Client: The target is an N-acetyltransferase from Limosilactobacillus: MINYRRLTKTDLPQVIAFYKDACDHQQFDQYSPDWTWGVYPSEQSLEESLNDLFIGAFDDDGTLLGAGILTKGEDPDYPSEAWKIPATDDQIAILHLLAVGPAARGKGVASGLLAQLKQVAKEAGAIVIHLDVIDGNPPADTLYQKNGYQLAKRVVIDYEDVGRQEANLYELKL

The starting design is a 74-residue minibinder: MIEELFEEDENFKFSPEDFERIAEEFLRRYLEGSERGEGPYEYIKEVGLSDEEFDVFLEYAGRRYRAYKREAEQ

Backbone model:
């Protein structure tokens, strides 16, 4: 049985180990150039994310299988004209750092976590979830489309660390 | 790796060899682009993977894409 819940400070040691391992082994989002352990994510950034909607998936033994973070408000790097669903800043949730670890293999955790994140965003008052998939990540594109996300626009985003990258902007109506 | 997937797949419809073929066809469609109208998502939808099988597919697809990218960088 998979248990989905908000992560707390007590979970932090396991969360840090989980994301460090994900960064070292390219578990789910293997072609995300934004993930450099110690820069983003880092121990400090993960601790700070506990103030956001940081959701984890756990097995019956208490092993962390996957996690994702929802923040409120639009990303200034996302061009406002890209989106098909009209929304104000306070109606937008952004999904970050979705990761599924090796212990989750074959358990449907990727889709289950996305379903839980959808529900959590809805309960928080969002009407849409925004996210980006940097070019060259066909598994992530397929995961989001399977889970009801629709491609809003393919854009170029100028990331401070990696420069100009093409990205698919996805949105999910809540 | 393949042996580990096979052991976890006792209830799966697909063998490790099937997942390799599915990932290979998925990547082929992805690299050919959406211009032909039969995209990689439509293919995966037709395959009919369970949520559990889809997680395994994602690993195979990611691994195969990484190999493609390494060859392209040479």
């Amino acid at each position: 049985m998979i248990n989905y819940r908000r992560l707390t400070k007590t979970d932090l040691p396991q969360v840090i180990a989980f994301y460090k391992d994900a960064c070292d082994h390219q578990q789910f989002d293997q072609y995300s150039p934004d993930w450099t352990w110690g820069v983003y994510p880092s121990e400090q950034s993960l601790e700070e994310s506990l103030n956001d909607l940081f959701i984890g998936a756990f097995d019956d033994d208490g092993t962390l299988l996957g996690a994702g973070i929802l923040t409120k408000g639009e990303d200034p790097d996302y061009p406002s004209e890209a989106w098909k669903i009209p929304a104000t800043d306070d109606q937008i949730a952004i999904l970050h750092l979705l990761a599924v670890g090796p212990a989750a293999r074959g358990k449907g955790v990727a889709s289950g976590l996305l379903a839980q994140l959808k529900q959590v965003a809805k309960e928080a008052g969002a009407i849409v979830i925004h996210l980006d998939v940097i070019d060259g990540n066909p598994p992530a594109d397929t995961l989001y489309q399977k889970n009801g996300y629709q491609l809003a626009k393919r854009v170029v985003i100028d990331y401070e660390d990696v420069g100009r990258q093409e990205a698919n902007l996805y949105e999910l109506k809540l | 790796m393949i042996e580990e997937l096979f052991e976890e797949d006792e209830n799966f419809k697909f063998s490790p060899e099937d997942f390799e073929r599915i990932a290979e066809e998925f990547l082929r469609r992805y690299l050919e682009g959406s211009e032909r109208g039969e995209g990689p998502y439509e293919y995966i939808k037709e395959v009919g993977l369970s949520d559990e099988e889809f997680d395994v597919f994602l690993e195979y697809a990611g691994r195969r894409y990484r190999a493609y990218k390494r060859e392209a960088e040479q």

How does it sit?

Consultant: Every structure and effect here is a prediction, with no binding measurement behind it. The binder leans mainly on its fourth helix. Its F54, L58 and Y65, with F26 and Y30 from helix 2 and Y41 and I44 from helix 3, cover the target from G136 to K146. Binder D55 hydrogen-bonds to the backbone of target G108 and V109, while binder D51 and E59 form salt bridges with target K146 and R105, respectively.

Client: The first step is A67V, in the binder's helix 4. What happens?

Consultant: A67 has no lasting contact with the target, and computed binding is essentially unchanged. Valine stays out of reach too, so the starting design remains the parent, the best design so far.

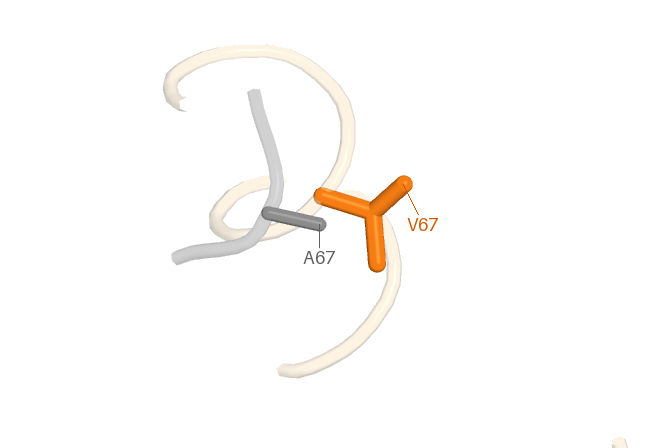
A67V, with the old side chain gray and the new one orange; target residues, blue in close-ups, are too distant to appear here. In every panel, a dashed line is a polar contact in that particular model; a bond that most other predictions lack is treated as absent in the text.

Client: What about D55R, where the aspartate holds the backbone of target G108 and V109?

Consultant: It is strongly disfavored by the calculation, and no reliable pose emerges. A carboxylate suits backbone NH groups, whereas arginine is probably too long and cannot accept their hydrogen bonds.

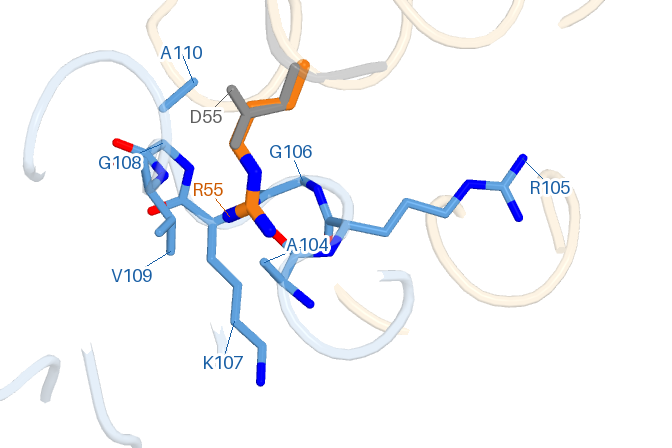
D55R, overlaid on the parent's pose, beside target A104 through A110.

Client: And S34G, at a loop serine lying clear of the target?

Consultant: Computed binding goes up, making this the new parent. Glycine makes no steady contact either, so contacts don't explain the gain. It may let the loop turn more easily.

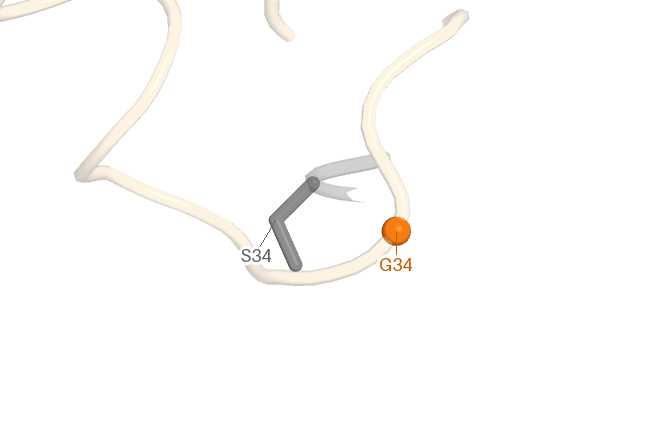
S34G, with no target residue near enough to draw.

Client: How does Y30Q+E52A+A61M fare?

Consultant: Y30 rests on target P138, E52 lies against target G106 and K107, and A61 grazes target P139. Computed binding drops sharply. The pose shifts: M61 covers target P138, P139 and T142, Q30 hardly reaches P138, and A52 keeps only K107. Methionine may crowd the interface, or the ring may be missed; this step cannot separate them.

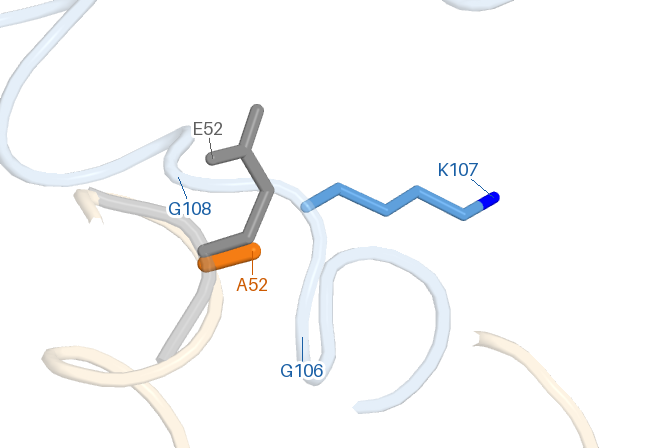
E52A beside target G106, K107 and G108.

Client: Suppose only that ring on target P138 changes, with Y30L?

Consultant: That is computed to be very unfavorable. Leucine still touches the proline, which suggests that hydrophobic contact alone cannot replace tyrosine's flat face and reach.

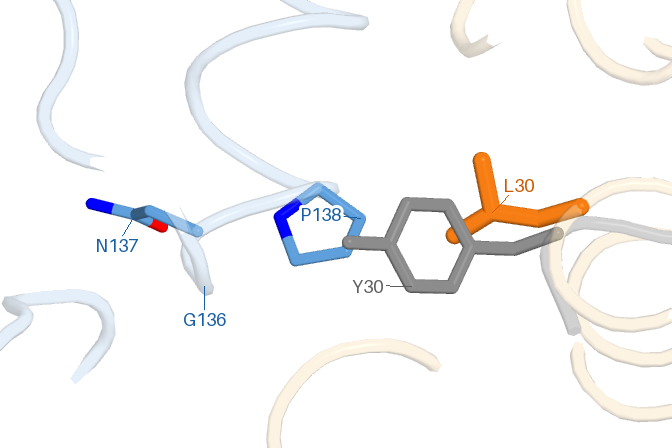
Y30L with target G136, N137 and P138.

Client: What does Y65E do in helix 4?

Consultant: Y65 lies over target G136 and P138. The mutation is heavily disfavored by the calculation. Glutamate retains only P138, and its charge probably suits this patch less than a broad ring does.

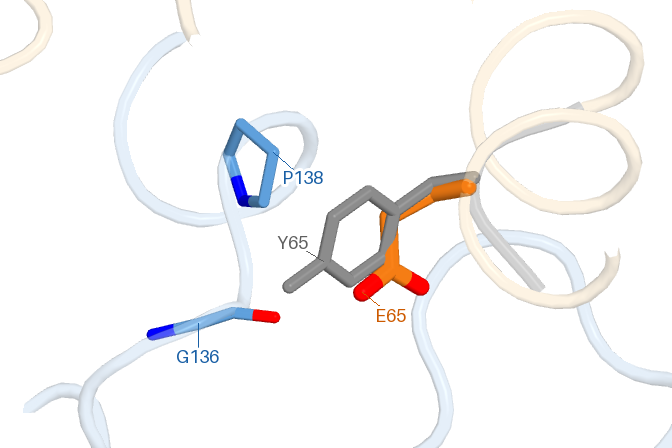
Y65E with target G136 and P138.

Client: And next door, R64V?

Consultant: R64 does not engage the target, and computed binding holds level. Valine makes no contact either. Binder E35 and A61 settle against target R154 and P139 without evident benefit, and the parent stays.

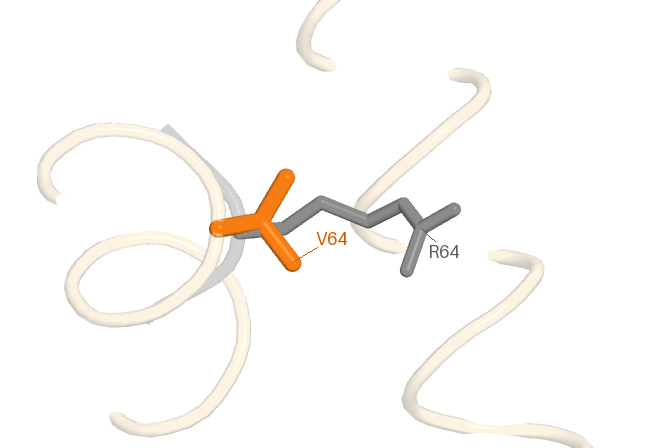
R64V, with no target residue within drawing range.

Client: What about F26Y, in helix 2?

Consultant: F26 sits against target P138 and T142. The mutation is favored by the calculation and joins S34G in the parent. Tyrosine keeps that packing and adds hydrogen bonds to target T142 and the P138 backbone. The hydroxyl likely pays off because polar partners lie right beside the ring. Elsewhere, binder L58 gains contact with target T142, while binder D55 loses its bond to target V109.

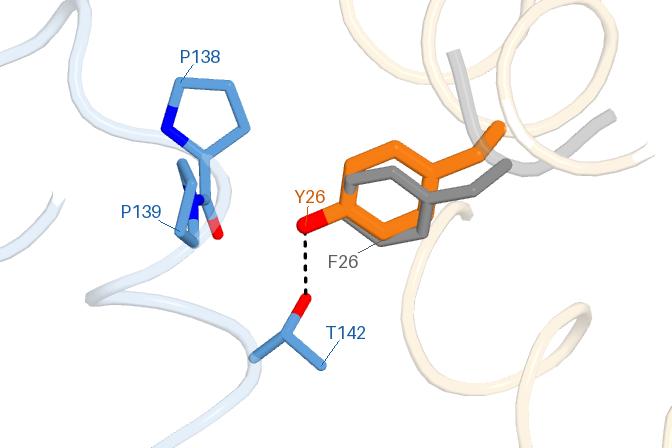
F26Y among target P138, P139 and T142.

Client: How about E35S+P40A+R64V?

Consultant: E35 brushes target R154, P40 brushes target T142, and R64 is clear of the interface. Computed binding falls steeply. S35 gains a hydrogen bond to target R154, but A40 and V64 make no steady contact, and binder G37 loses its backbone bond to target Q145. Since R64V was neutral earlier, the other mutations may disturb the loop and the start of helix 3.

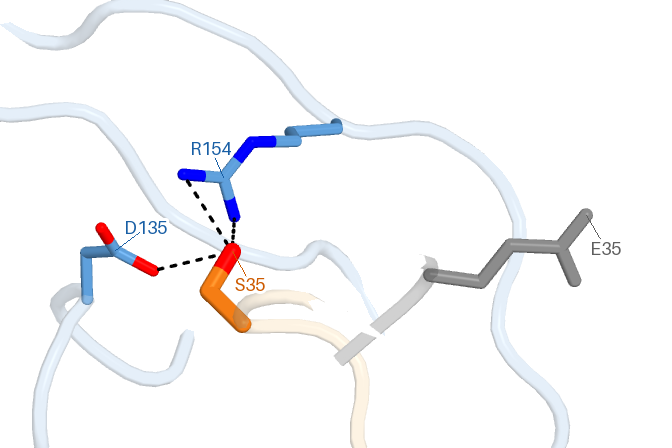
E35S near target D135 and R154, with the old binder overlaid on the new pose.

Client: What does Y65E give on the current parent, where the ring still covers target G136 and P138?

Consultant: It is again computed to be highly unfavorable. Glutamate keeps just P138, and binder Y30 and G37 lose hydrogen bonds to target G136 and Q145. The ring may help seat its neighbors too.

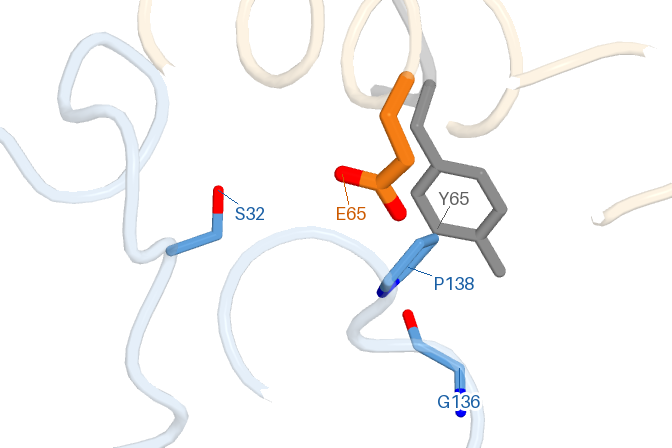
Y65E with target S32, G136 and P138.

Client: And E38N, in helix 3?

Consultant: E38 leans on target L151. The calculation is indifferent to the swap, so the parent stands. Asparagine hydrogen-bonds to target Q145 instead, apparently an even trade.

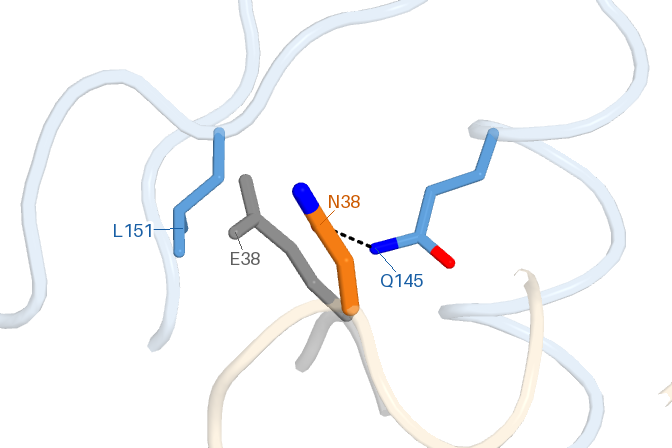
E38N with target Q145 and L151.

Client: What comes of E7L+L58F+A61G?

Consultant: E7 is away from the interface, L58 nestles among target Y31, P139, T142 and L143, and A61 skims P139. The set is strongly disfavored by the calculation. F58 keeps target P139 and L143 but exchanges Y31 and T142 for Q30 and A140; contacts at the other two positions are unchanged. The ring may fit poorly, and glycine may weaken helix 4, but neither is isolated.

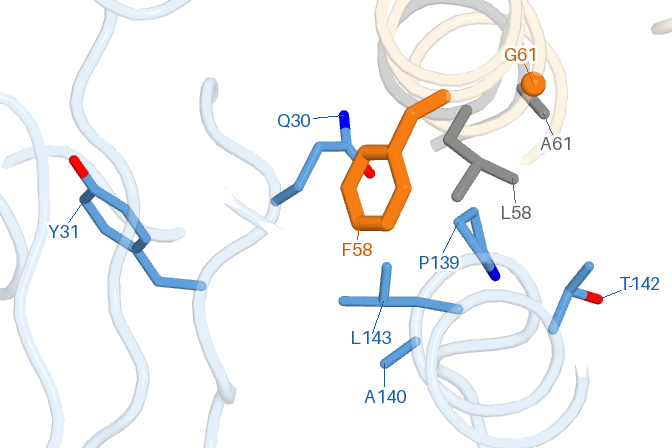
L58F+A61G with target Q30, Y31, P139, A140, T142 and L143.

Client: And E35T+Y41R+E59A?

Consultant: E35 just reaches target R154, Y41 lies along target Q145 and K146, and E59 touches target Q30 and pairs with target R105. Computed binding goes far down, with no dependable pose to read contacts from. Removing acids and adding arginine near those basic target residues plausibly creates repulsion.

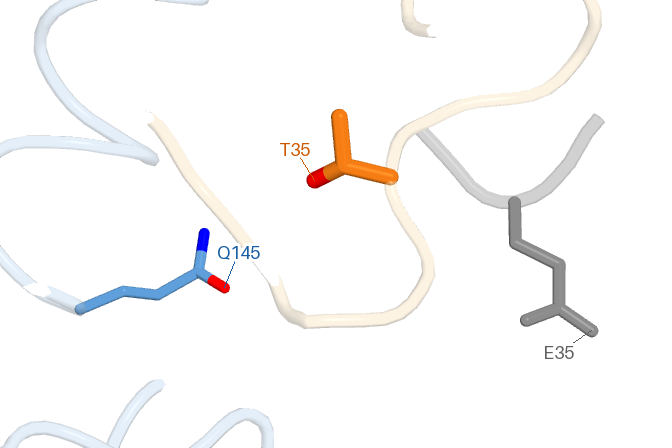
E35T near target Q145, with the variant overlaid on the parent's pose.

Client: What about Y41F+F54L+E59A?

Consultant: Y41 and E59 sit as just described, and F54 spans target T142, L143 and K146. This is computed to be unfavorable. F41 preserves its packing, but L54 reaches only K146, and A59 touches target R105 without a salt bridge. The reduced coverage and lost charge pair are both plausible causes.

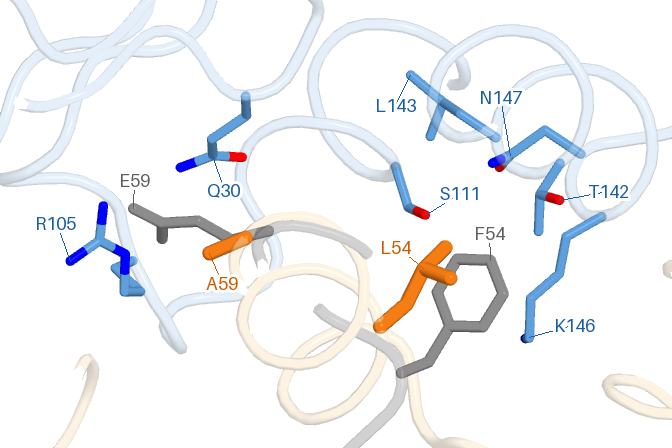
F54L+E59A with target residues including R105, T142, L143 and K146.

Client: How does E35Q+Y41H+R66Q do?

Consultant: E35 and Y41 start as before, and R66 lies against target Q27, bonding to its backbone. The calculation disfavors this by a wide margin. The binder shifts, with H41 hydrogen-bonding to target T142 and Q145 but leaving K146. Q35 only grazes the target around R154, and Q66 scarcely meets Q27. The new bonds apparently fail to repay the lost contacts, including those of binder Y30 and G37.

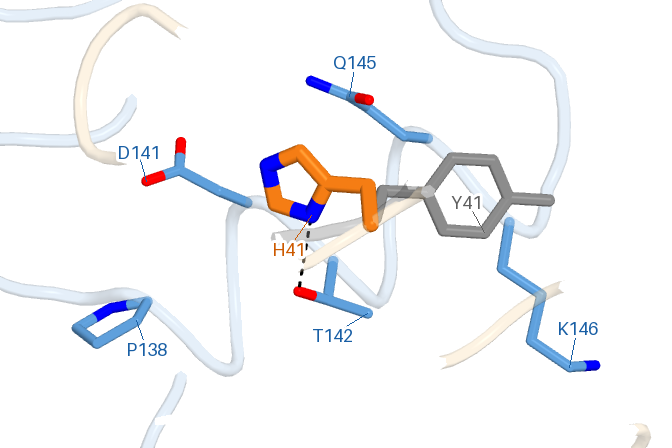
Y41H among target P138, D141, T142, Q145 and K146.

Client: And L27S+L58T+R66Q?

Consultant: L27 lightly touches target P138, L58 fills its site between target Y31 and L143, and R66 holds target Q27. Computed binding goes down. S27 and Q66 lose touch with the target, and T58 keeps only target P139. Threonine is probably too short and polar there, though the other losses could contribute.

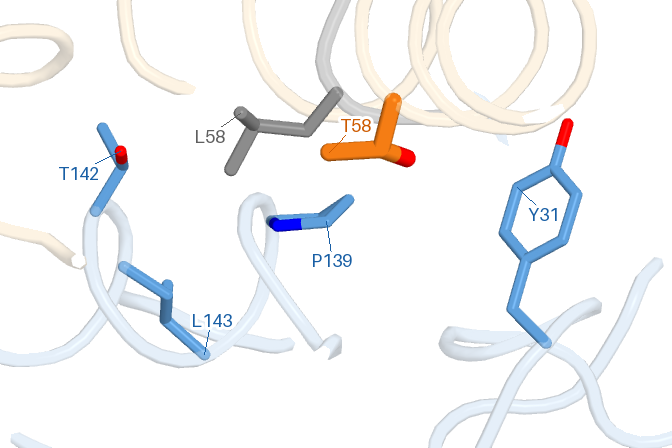
L58T with target Y31, P139, T142 and L143.

Client: What happens with D9Q+G33D+E35G?

Consultant: D9 and G33 have no stable target partner, and E35 only brushes target R154. The combination is computed to be favorable and becomes the parent. The G35 backbone bonds to target R154 and N168, Q9 grazes target R105 and G106, and D33 stays clear. Binder G34 also gains a backbone bond to R154, and binder Y30 bonds to the backbone of target N137. Glycine may let the loop settle closer, but no mutation can be credited alone.

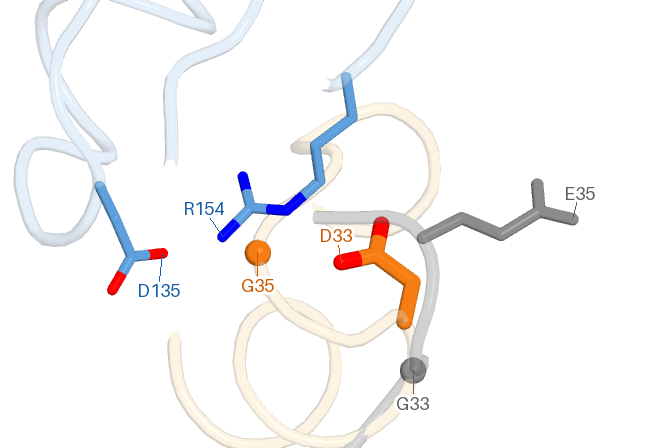
G33D+E35G near target D135 and R154, with the old binder overlaid on the new pose.

Client: And Y30F?

Consultant: Y30 now rests on target G136 and P138 and hydrogen-bonds to the backbone of G136 and N137. The mutation is disfavored by the calculation. Phenylalanine retains only the P138 contact, suggesting that the hydroxyl matters here.

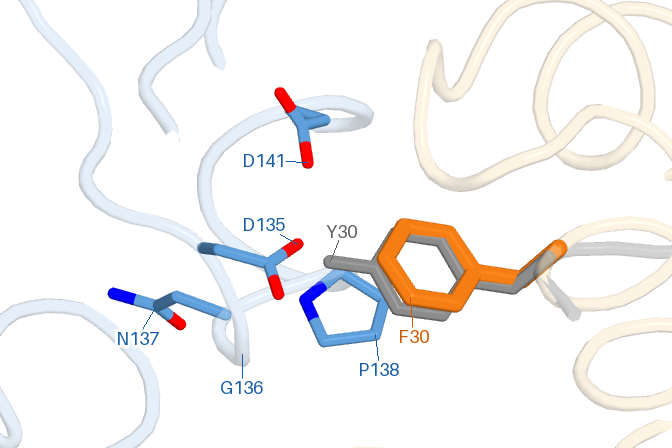
Y30F with target D135 through P138 and D141.

Client: Which design comes out best overall?

Consultant: The one carrying D9Q+F26Y+G33D+S34G+E35G. Its computed binding is far above the start's, and its interface is predicted with confidence: MIEELFEEQENFKFSPEDFERIAEEYLRRYLEDGGRGEGPYEYIKEVGLSDEEFDVFLEYAGRRYRAYKREAEQ

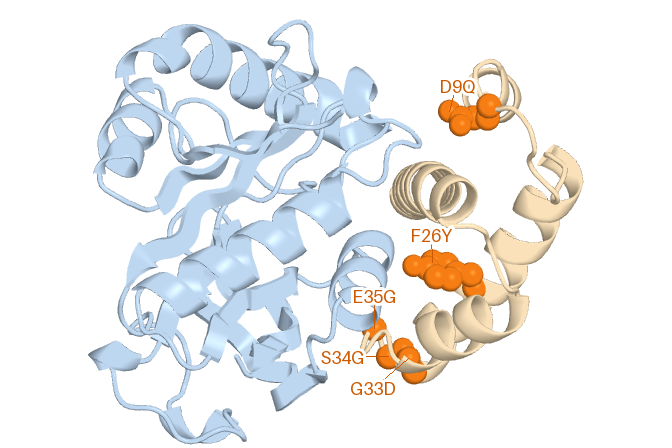
The final complex, with the target pale blue, the binder pale orange and side chains that differ from the start as orange spheres.

Client: So what does this target want from a binder?

Consultant: The predictions favor tyrosines at binder positions 26, 30 and 65, gathered around target P138, with the hydroxyls of Y26 and Y30 finding polar partners. They also favor aspartate at 55 against the backbone of target G106 to G108, and glycine at 34. Single mutations support each of these.

From combined mutations, and so less certainly, they favor F54 and L58 for hydrophobic packing near target L143, an aromatic ring at 41, E59 opposite target R105, R66 at target Q27, and glycine at 35, whose backbone meets target R154 and N168. Binder D51 keeps its salt bridge to target K146 but is never varied.

The predictions argue against arginine at 55, against replacing the rings around target P138 with aliphatic or charged side chains, and probably against resizing 54 or 58. The mutations tried alone at 38, 64 and 67 make little computed difference, and a new hydrogen bond seems to help only when the core packing survives.